Client: The target is a non-heme iron oxygenase ferredoxin subunit from Chloroflexota: MSDFRTIATTEQLPPGERIVVTVDENYIAVFNVGGTIYAIEDACTHDDGPLAEGMLIEDADNPKIECDRHGATFELKTGKPTFPAVVPIKRYPVRIEGNTIQIDVQSPY

The starting nanobody, numbered sequentially like the target: QVQLQESGGGLVQAGGSLTLSCAVSGLTFSTYNMGWFRQAPGKEREFVAAILWIGGRTYYTDSVKGRFTISRDNAKNTVFLQMNSLKPEDTAVYYCAAGKDSIYSSNGLVLIDGYWGQGTQVTVSS

Folding the sequences together gives this model.
Amino acid sequence: MSDFRTIATTEQLPPGERIVVTVDENYIAVFNVGGTIYAIEDACTHDDGPLAEGMLIEDADNPKIECDRHGATFELKTGKPTFPAVVPIKRYPVRIEGNTIQIDVQSPY
Amino acid sequence: QVQLQESGGGLVQAGGSLTLSCAVSGLTFSTYNMGWFRQAPGKEREFVAAILWIGGRTYYTDSVKGRFTISRDNAKNTVFLQMNSLKPEDTAVYYCAAGKDSIYSSNGLVLIDGYWGQGTQVTVSS
């Protein structure tokens, strides 16, 4: 069952910005990349470091976040890692309703 | 009843140190995010420091990084703010706050459904 919950307003996450939310015992990094919202687990699968503190690699078609500890990258669309990470990150379904940003914390993919 | 009681404020000379404490009752402390905020006369309350319950992550506003340290003792239901190298611009009422959920951004920390203490005065003389 999907269970979308409001985690922030669009004012709290303008384009080019990121936030970290705690929801139901989860750290979730939420990125606004050119108007598209991505929500991911805020923990590098290699070393558990907070991914929101890393560098965003803005590829027009394939934005990635680089972990600032050992340089693993993760595709925001797919969760696909690069070495030294081997496990994809969790992503969360995102929905915008009015001025709210919602995620389904119970349906990571 | 949830209660947050700050202590440890006072008058100190610039360059000095103070430790603030906040004793918390009426909630399951170990599952709450804790924060310190401050309000100078005529200014809005601003974020100072936070310690989150999951993994113990800490955040600080830029003006206090390297000088202030937040910590918590879950056995004592207490959060602390160690303030070193104090400056006159640190003069404010300091508030302890607790929340189950939070949003951290470039604008600081927002606590969801937060509980607040009454505040303790810190005055730093030049």

Consultant: Every structure and binding effect here is computed, not measured.

Client: The first candidate has L52M and I54L in CDR2 and Y104W in CDR3. What happens?

Consultant: Binder L52 rests against target Y27. I54 contacts target E25 and Y27, with a backbone hydrogen bond to the latter, and Y104 pairs backbones with target V20. Together the mutations are expected to enhance affinity, making this the incumbent. The old contacts persist, while L54 also reaches target N26 and W104 lies against V20. The extra packing may help, though no single mutation can be credited.

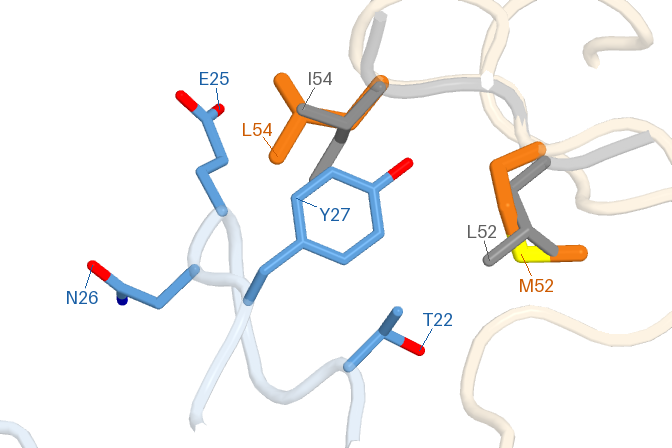
I54L and L52M near target E25, N26 and Y27, with old side chains gray, new ones orange and target residues blue. Only one of the repeated predictions is pictured each time, with dashes for its possible hydrogen bonds; the text follows the consensus of the predictions, so the two can differ.

Client: What about Y59F in CDR2, with D101M and I103G in CDR3?

Consultant: Binder Y59 grazes target V20 and Y27, D101 brushes target T22, V23 and D24, and I103 nestles against target A8, I19 and V21. This candidate is expected to reduce affinity sharply, and no reliable binding pose emerges. Glycine leaves nothing to cover that hydrophobic patch, a plausible cause, although the other mutations may contribute.

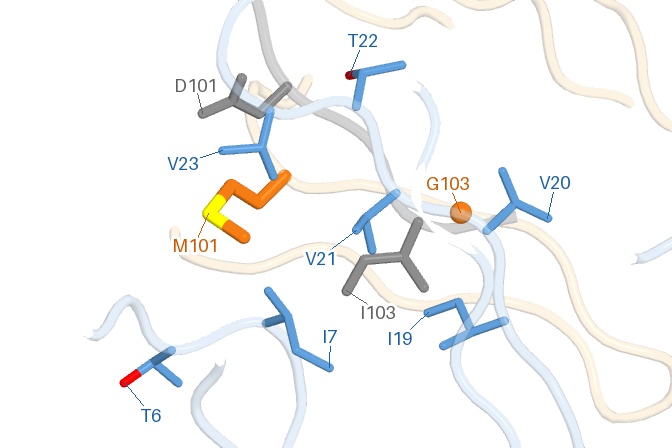
I103G and D101M near target I19, V21, T22 and V23.

Client: And R57K in CDR2, with Y59M and W104F?

Consultant: Binder R57 lies against target Y27 and P50, forms a salt bridge with target D42 and hydrogen-bonds to its backbone. Y59 is peripheral, and W104 holds target V20. A large reduction in affinity is expected, with no dependable pose. Lysine keeps the charge but lacks arginine's flat, multi-donor guanidinium group, which may matter, though its effect is not isolated.

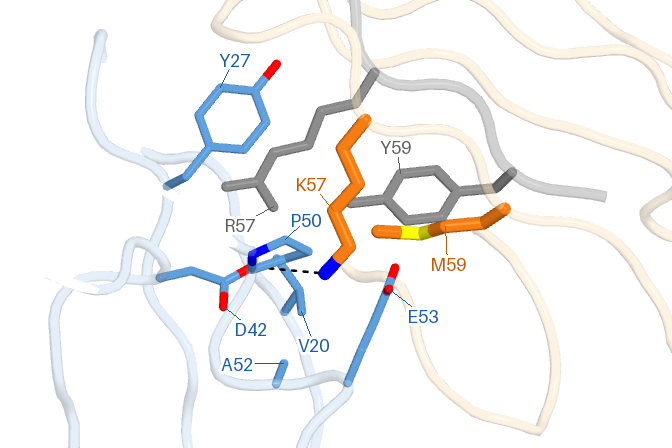
R57K and Y59M near target V20, Y27, D42 and P50.

Client: Next come L54H, D101P and, also in CDR3, S106N.

Consultant: Binder L54 sits against target E25, N26 and Y27, while D101 skims target T22 to D24 and S106 skims target E17. The trio is expected to reduce affinity greatly, and the complex cannot be modelled confidently. Histidine may fit poorly where leucine sat, or proline may distort CDR3 beside its backbone pairing with the target.

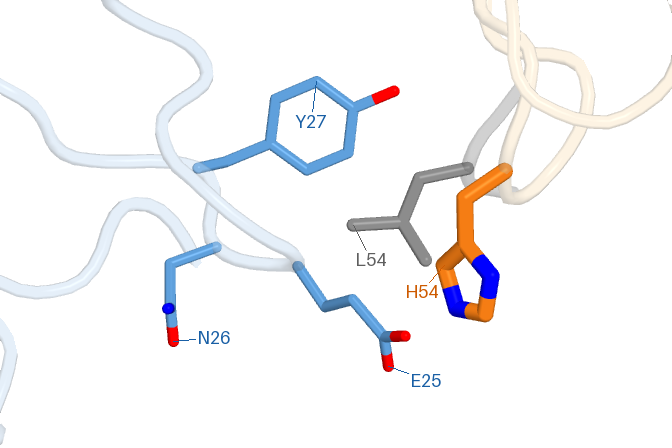
L54H laid onto the incumbent's pose, beside target E25, N26 and Y27.

Client: How do three alanines fare, R57A, S105A and S106A?

Consultant: Binder R57 grips target D42, Y27 and P50, whereas the CDR3 serines only brush target E17, R18 and I19. Affinity is expected to fall steeply, and no convincing pose remains. Arginine is the likeliest loss, since alanine can supply neither its salt bridge nor its reach, but the serines change too.

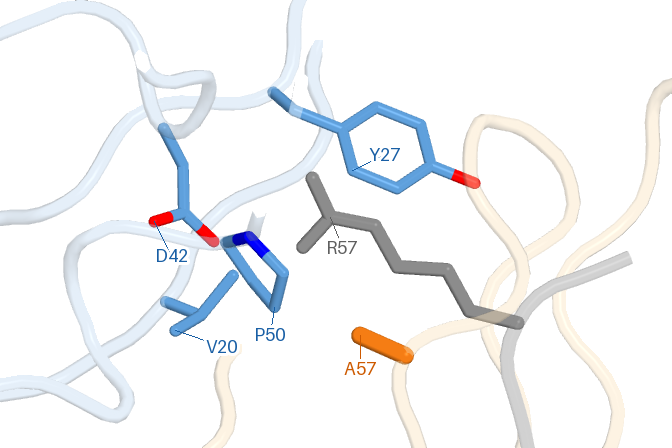
R57A near target Y27, D42 and P50.

Client: Suppose we combine L54A, W104L and L109Y.

Consultant: Binder L54 covers target E25 to Y27, W104 meets target V20, and L109 in CDR3 has no consistent partner. These mutations are expected to reduce affinity severely, leaving the pose uncertain. Two contacting side chains shrink at once, which probably costs packing. The contacts say nothing about the role of Y109.

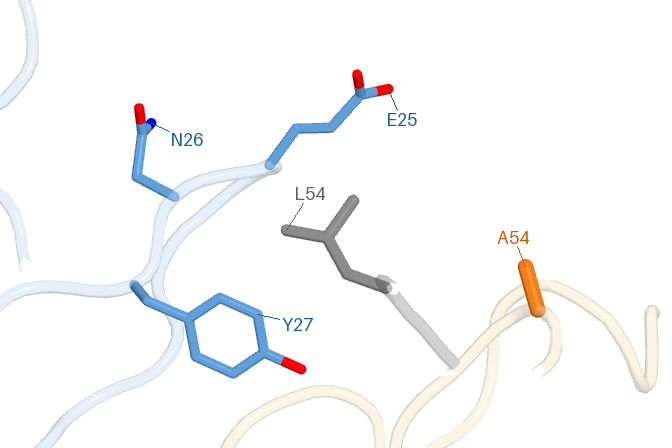
L54A laid onto the incumbent's pose, beside target E25, N26 and Y27.

Client: What does W53N do alone?

Consultant: Binder W53, in CDR2, leans on target E25. Replacing it is expected to enhance affinity, so this candidate becomes the incumbent. N53 only grazes E25, while binder D101 gains contact with target V23. A small polar residue may suit this acidic loop better than a bulky indole, or may let the neighboring binder loop settle.

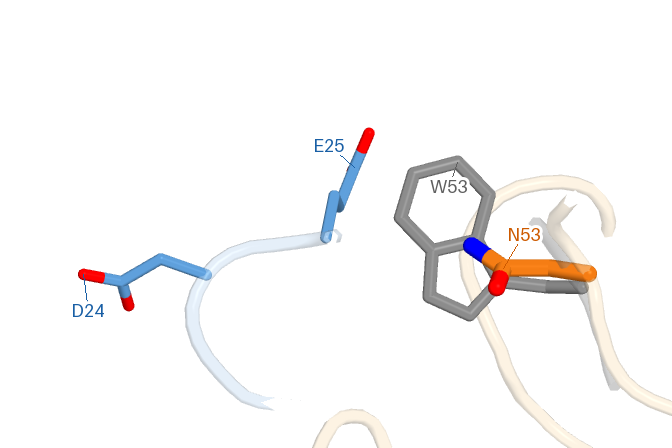
W53N beside target D24 and E25.

Client: Now L54V, W104Y and V110I?

Consultant: Binder L54 now contacts target E25 and Y27, W104 both pairs with and rests on target V20, and V110 in CDR3 has no regular contact. The set is expected to enhance affinity and gives a new incumbent. V54 keeps leucine's contacts, Y104 retains just the backbone pairing, and I110 brushes target Q12. Binder N53 gains a hydrogen bond to E25, while D101 loses its packing against target V23. The new bond may help, but the mutations cannot be separated. Tryptophan is evidently not essential at 104.

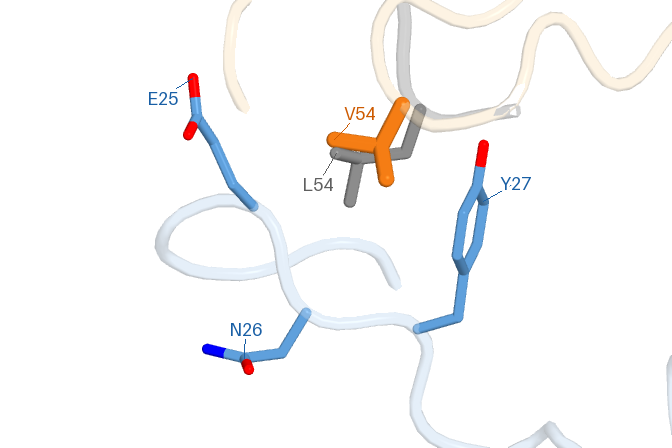
L54V beside target E25, N26 and Y27.

Client: Does S102T in CDR3 matter?

Consultant: Binder S102 hydrogen-bonds to target T22 through both backbone and side chain. Affinity is expected to stay about the same, so the incumbent keeps serine. T102 makes the same bonds, presumably because it preserves the hydroxyl, and its extra methyl finds no new partner.

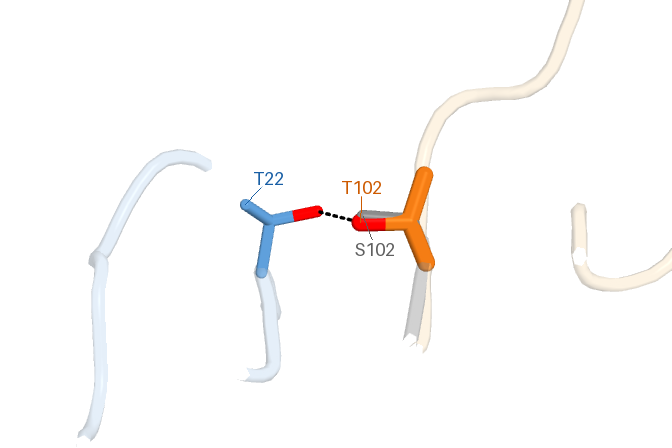
S102T beside target T22.

Client: What about R57T by itself?

Consultant: Binder R57 still links target D42 with Y27 and P50. This mutation alone is expected to reduce affinity drastically, with no trustworthy pose. Threonine is short and neutral, so it probably cannot reach the aspartate or span the two rings. Losing arginine could therefore be enough to explain the earlier candidates with lysine or alanine here.

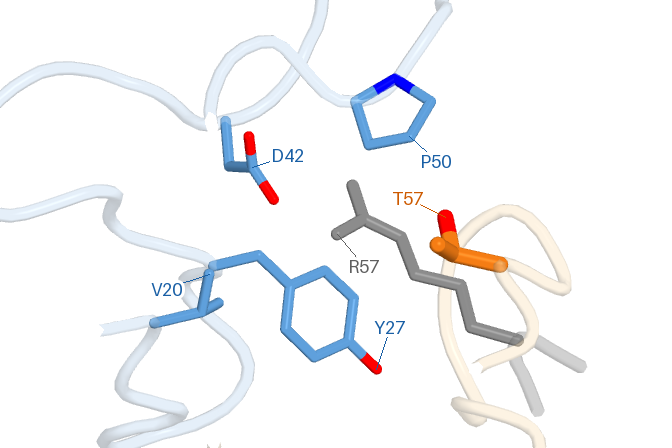
R57T near target Y27, D42 and P50.

Client: And D101E?

Consultant: In this incumbent, binder D101 forms a salt bridge with target R5, contacts target T22 and hydrogen-bonds to the backbone of target D24, close to that residue's like charge. Little change in affinity is expected, and aspartate stays. E101 rests against target V23 and remains near D24, but the salt bridge and hydrogen bond disappear, as does the bond from binder N53 to target E25. Those bonds seem individually dispensable, or are offset by the new packing.

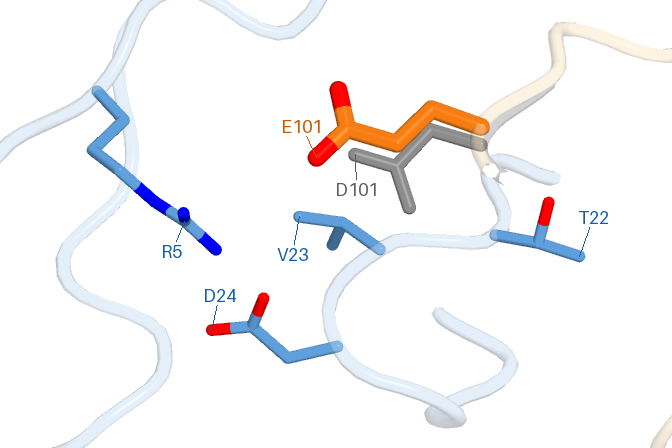
D101E among target R5, T22, V23 and D24.

Client: How does S106G compare?

Consultant: Binder S106 makes only glancing contact with target E17. Glycine is expected to reduce affinity and is not carried forward. G106 has no lasting target contact. So faint a lost contact hardly explains the result, and added flexibility in CDR3 may be responsible.

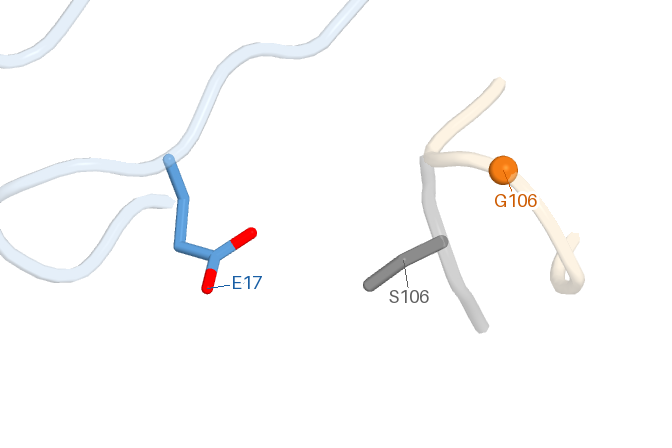
S106G near target E17.

Client: Take R57Y, D101N and I103L together.

Consultant: Binder R57 and D101 make salt bridges with target D42 and R5 respectively, and I103 covers target A8, I19 and V21. Affinity is expected to drop heavily, and the binder has no well-defined placement. Both bridging charges vanish and the hydrophobic side chain changes shape. The arginine may account for it all, so this says little about N101 or L103.

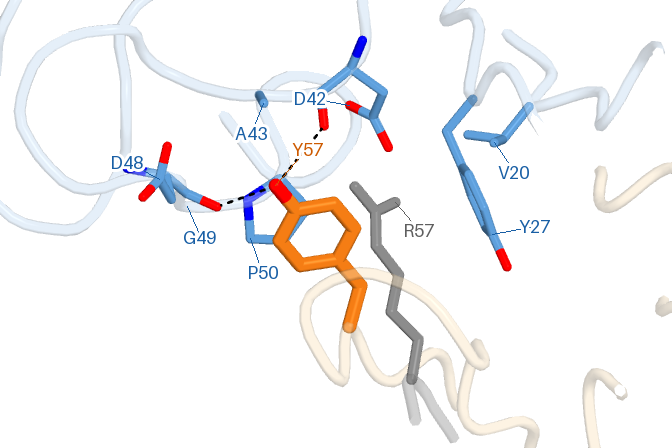
R57Y near target Y27, D42, D48 and P50.

Client: What follows from M52E?

Consultant: Binder M52 lies against the aromatic side chain of target Y27. Glutamate is expected to reduce affinity markedly, and no credible pose is found. Leucine and methionine both offer nonpolar surface here, whereas a carboxylate is probably costly to shield from water, especially against a target with acidic residues nearby.

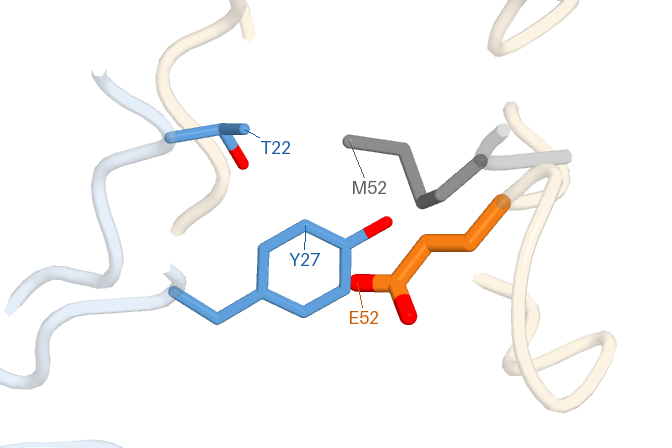
M52E near target T22 and Y27.

Client: And S105G?

Consultant: Binder S105 lightly touches target R18 and I19. Affinity is expected to be essentially unchanged, and the incumbent stands. G105 keeps the same light contacts, suggesting that the serine side chain adds little. Glycine is thus tolerated differently at adjacent positions.

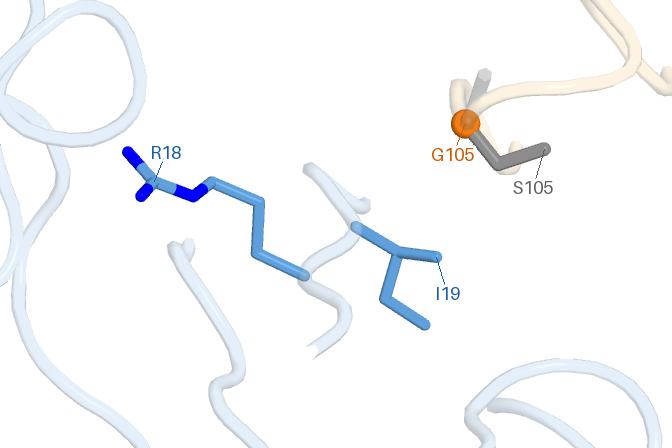
S105G beside target R18 and I19.

Client: How about S102D, I103S and S106Y?

Consultant: Binder S102 bonds to target T22, I103 fills the patch at target A8, I19 and V21, and S106 skims target E17. A major reduction in affinity is expected, without a reliable pose. Aspartate cannot donate a hydrogen bond as serine does, serine is small and polar for that greasy patch, and tyrosine adds bulk. Any of these could contribute.

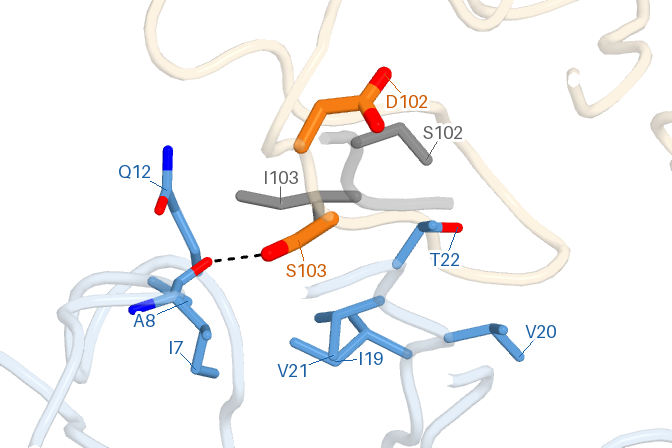
I103S and S102D near target A8, I19, V21 and T22.

Client: What of D101L, Y104F and S106A?

Consultant: Binder D101 engages target R5, T22 and D24, Y104 pairs with target V20, and S106 sits at the edge by target E17. Together they are expected to reduce affinity substantially, and the pose becomes doubtful. Leucine places a nonpolar group among charged residues, and the other mutations each remove a hydroxyl. The cause remains unresolved.

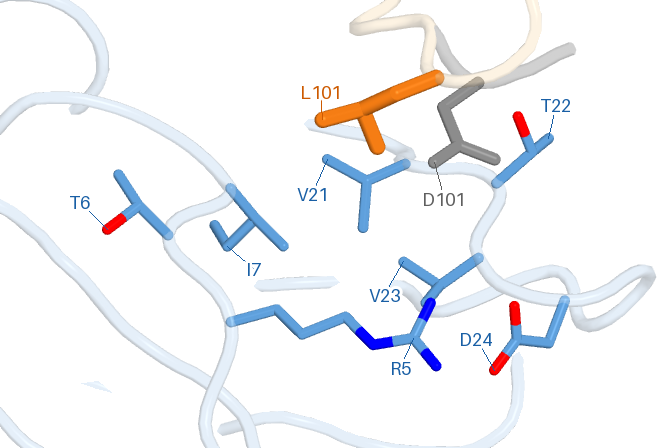
D101L among target R5, T22, V23 and D24.

Client: What does R57Y do without the other mutations?

Consultant: The starting point is again binder R57, bonded to target D42 and lying against Y27 and P50. Tyrosine is expected to reduce affinity sharply, with no secure pose. Since a large aromatic fares as poorly as threonine, bulk seems insufficient. The site probably needs arginine's charge and hydrogen-bond geometry together.

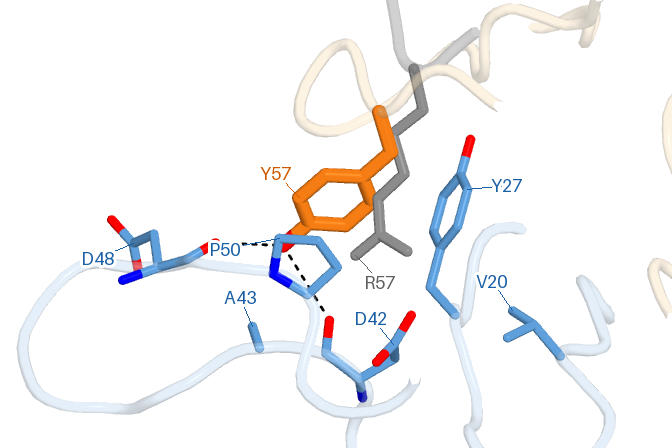
R57Y near target Y27, D42, A43 and P50.

Client: And Y104M?

Consultant: Binder Y104 hydrogen-bonds to target V20, backbone to backbone. Methionine is expected to reduce affinity, so tyrosine stays. M104 keeps that bond, but binder N53 loses its bond to target E25. The side chain apparently matters even though the direct contact uses the backbone. Tyrosine or tryptophan may help hold the loop in shape, though the contacts do not establish this.

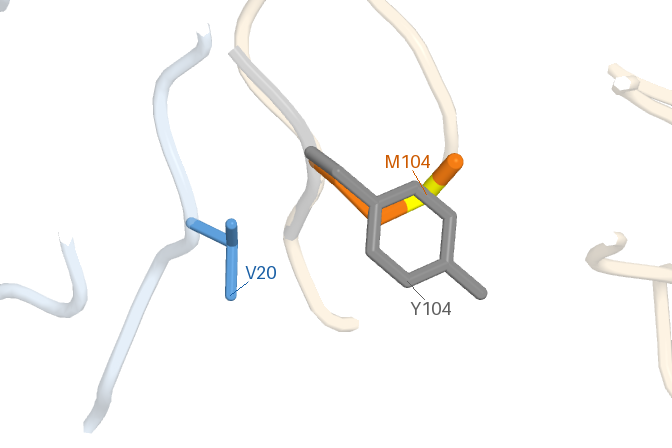
Y104M beside target V20.

Client: Which design comes out best?

Consultant: The incumbent carrying L52M, W53N, I54V and V110I, with position 104 back at its original tyrosine. It has a confidently modelled interface and is expected to enhance affinity greatly over the start: QVQLQESGGGLVQAGGSLTLSCAVSGLTFSTYNMGWFRQAPGKEREFVAAIMNVGGRTYYTDSVKGRFTISRDNAKNTVFLQMNSLKPEDTAVYYCAAGKDSIYSSNGLILIDGYWGQGTQVTVSS

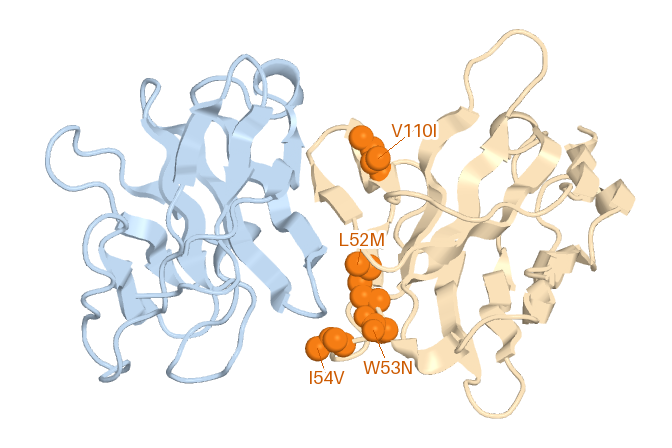
The final complex, with the target pale blue, the binder pale orange and side chains that differ from the start as orange spheres.

Client: So what does this target want from a binder?

Consultant: The predictions favor two attachment regions. In CDR2, they favor arginine at 57 for target D42, Y27 and P50, nonpolar residues at 52 and 54 against Y27, such as methionine and valine, and asparagine over tryptophan at 53, beside target E25.

In CDR3, they favor backbone pairing with the target strand at V20 and T22, using serine or threonine at 102 and tyrosine or tryptophan at 104. Binder N33 in CDR1 also hydrogen-bonds to T22. Isoleucine at 103 covers target A8, I19 and V21, although its replacements appear only in combinations. Position 101 accepts either acidic residue, and 105 tolerates glycine.

The predictions argue most strongly against replacing R57 or putting glutamate at 52, and also against methionine at 104 and glycine at 106.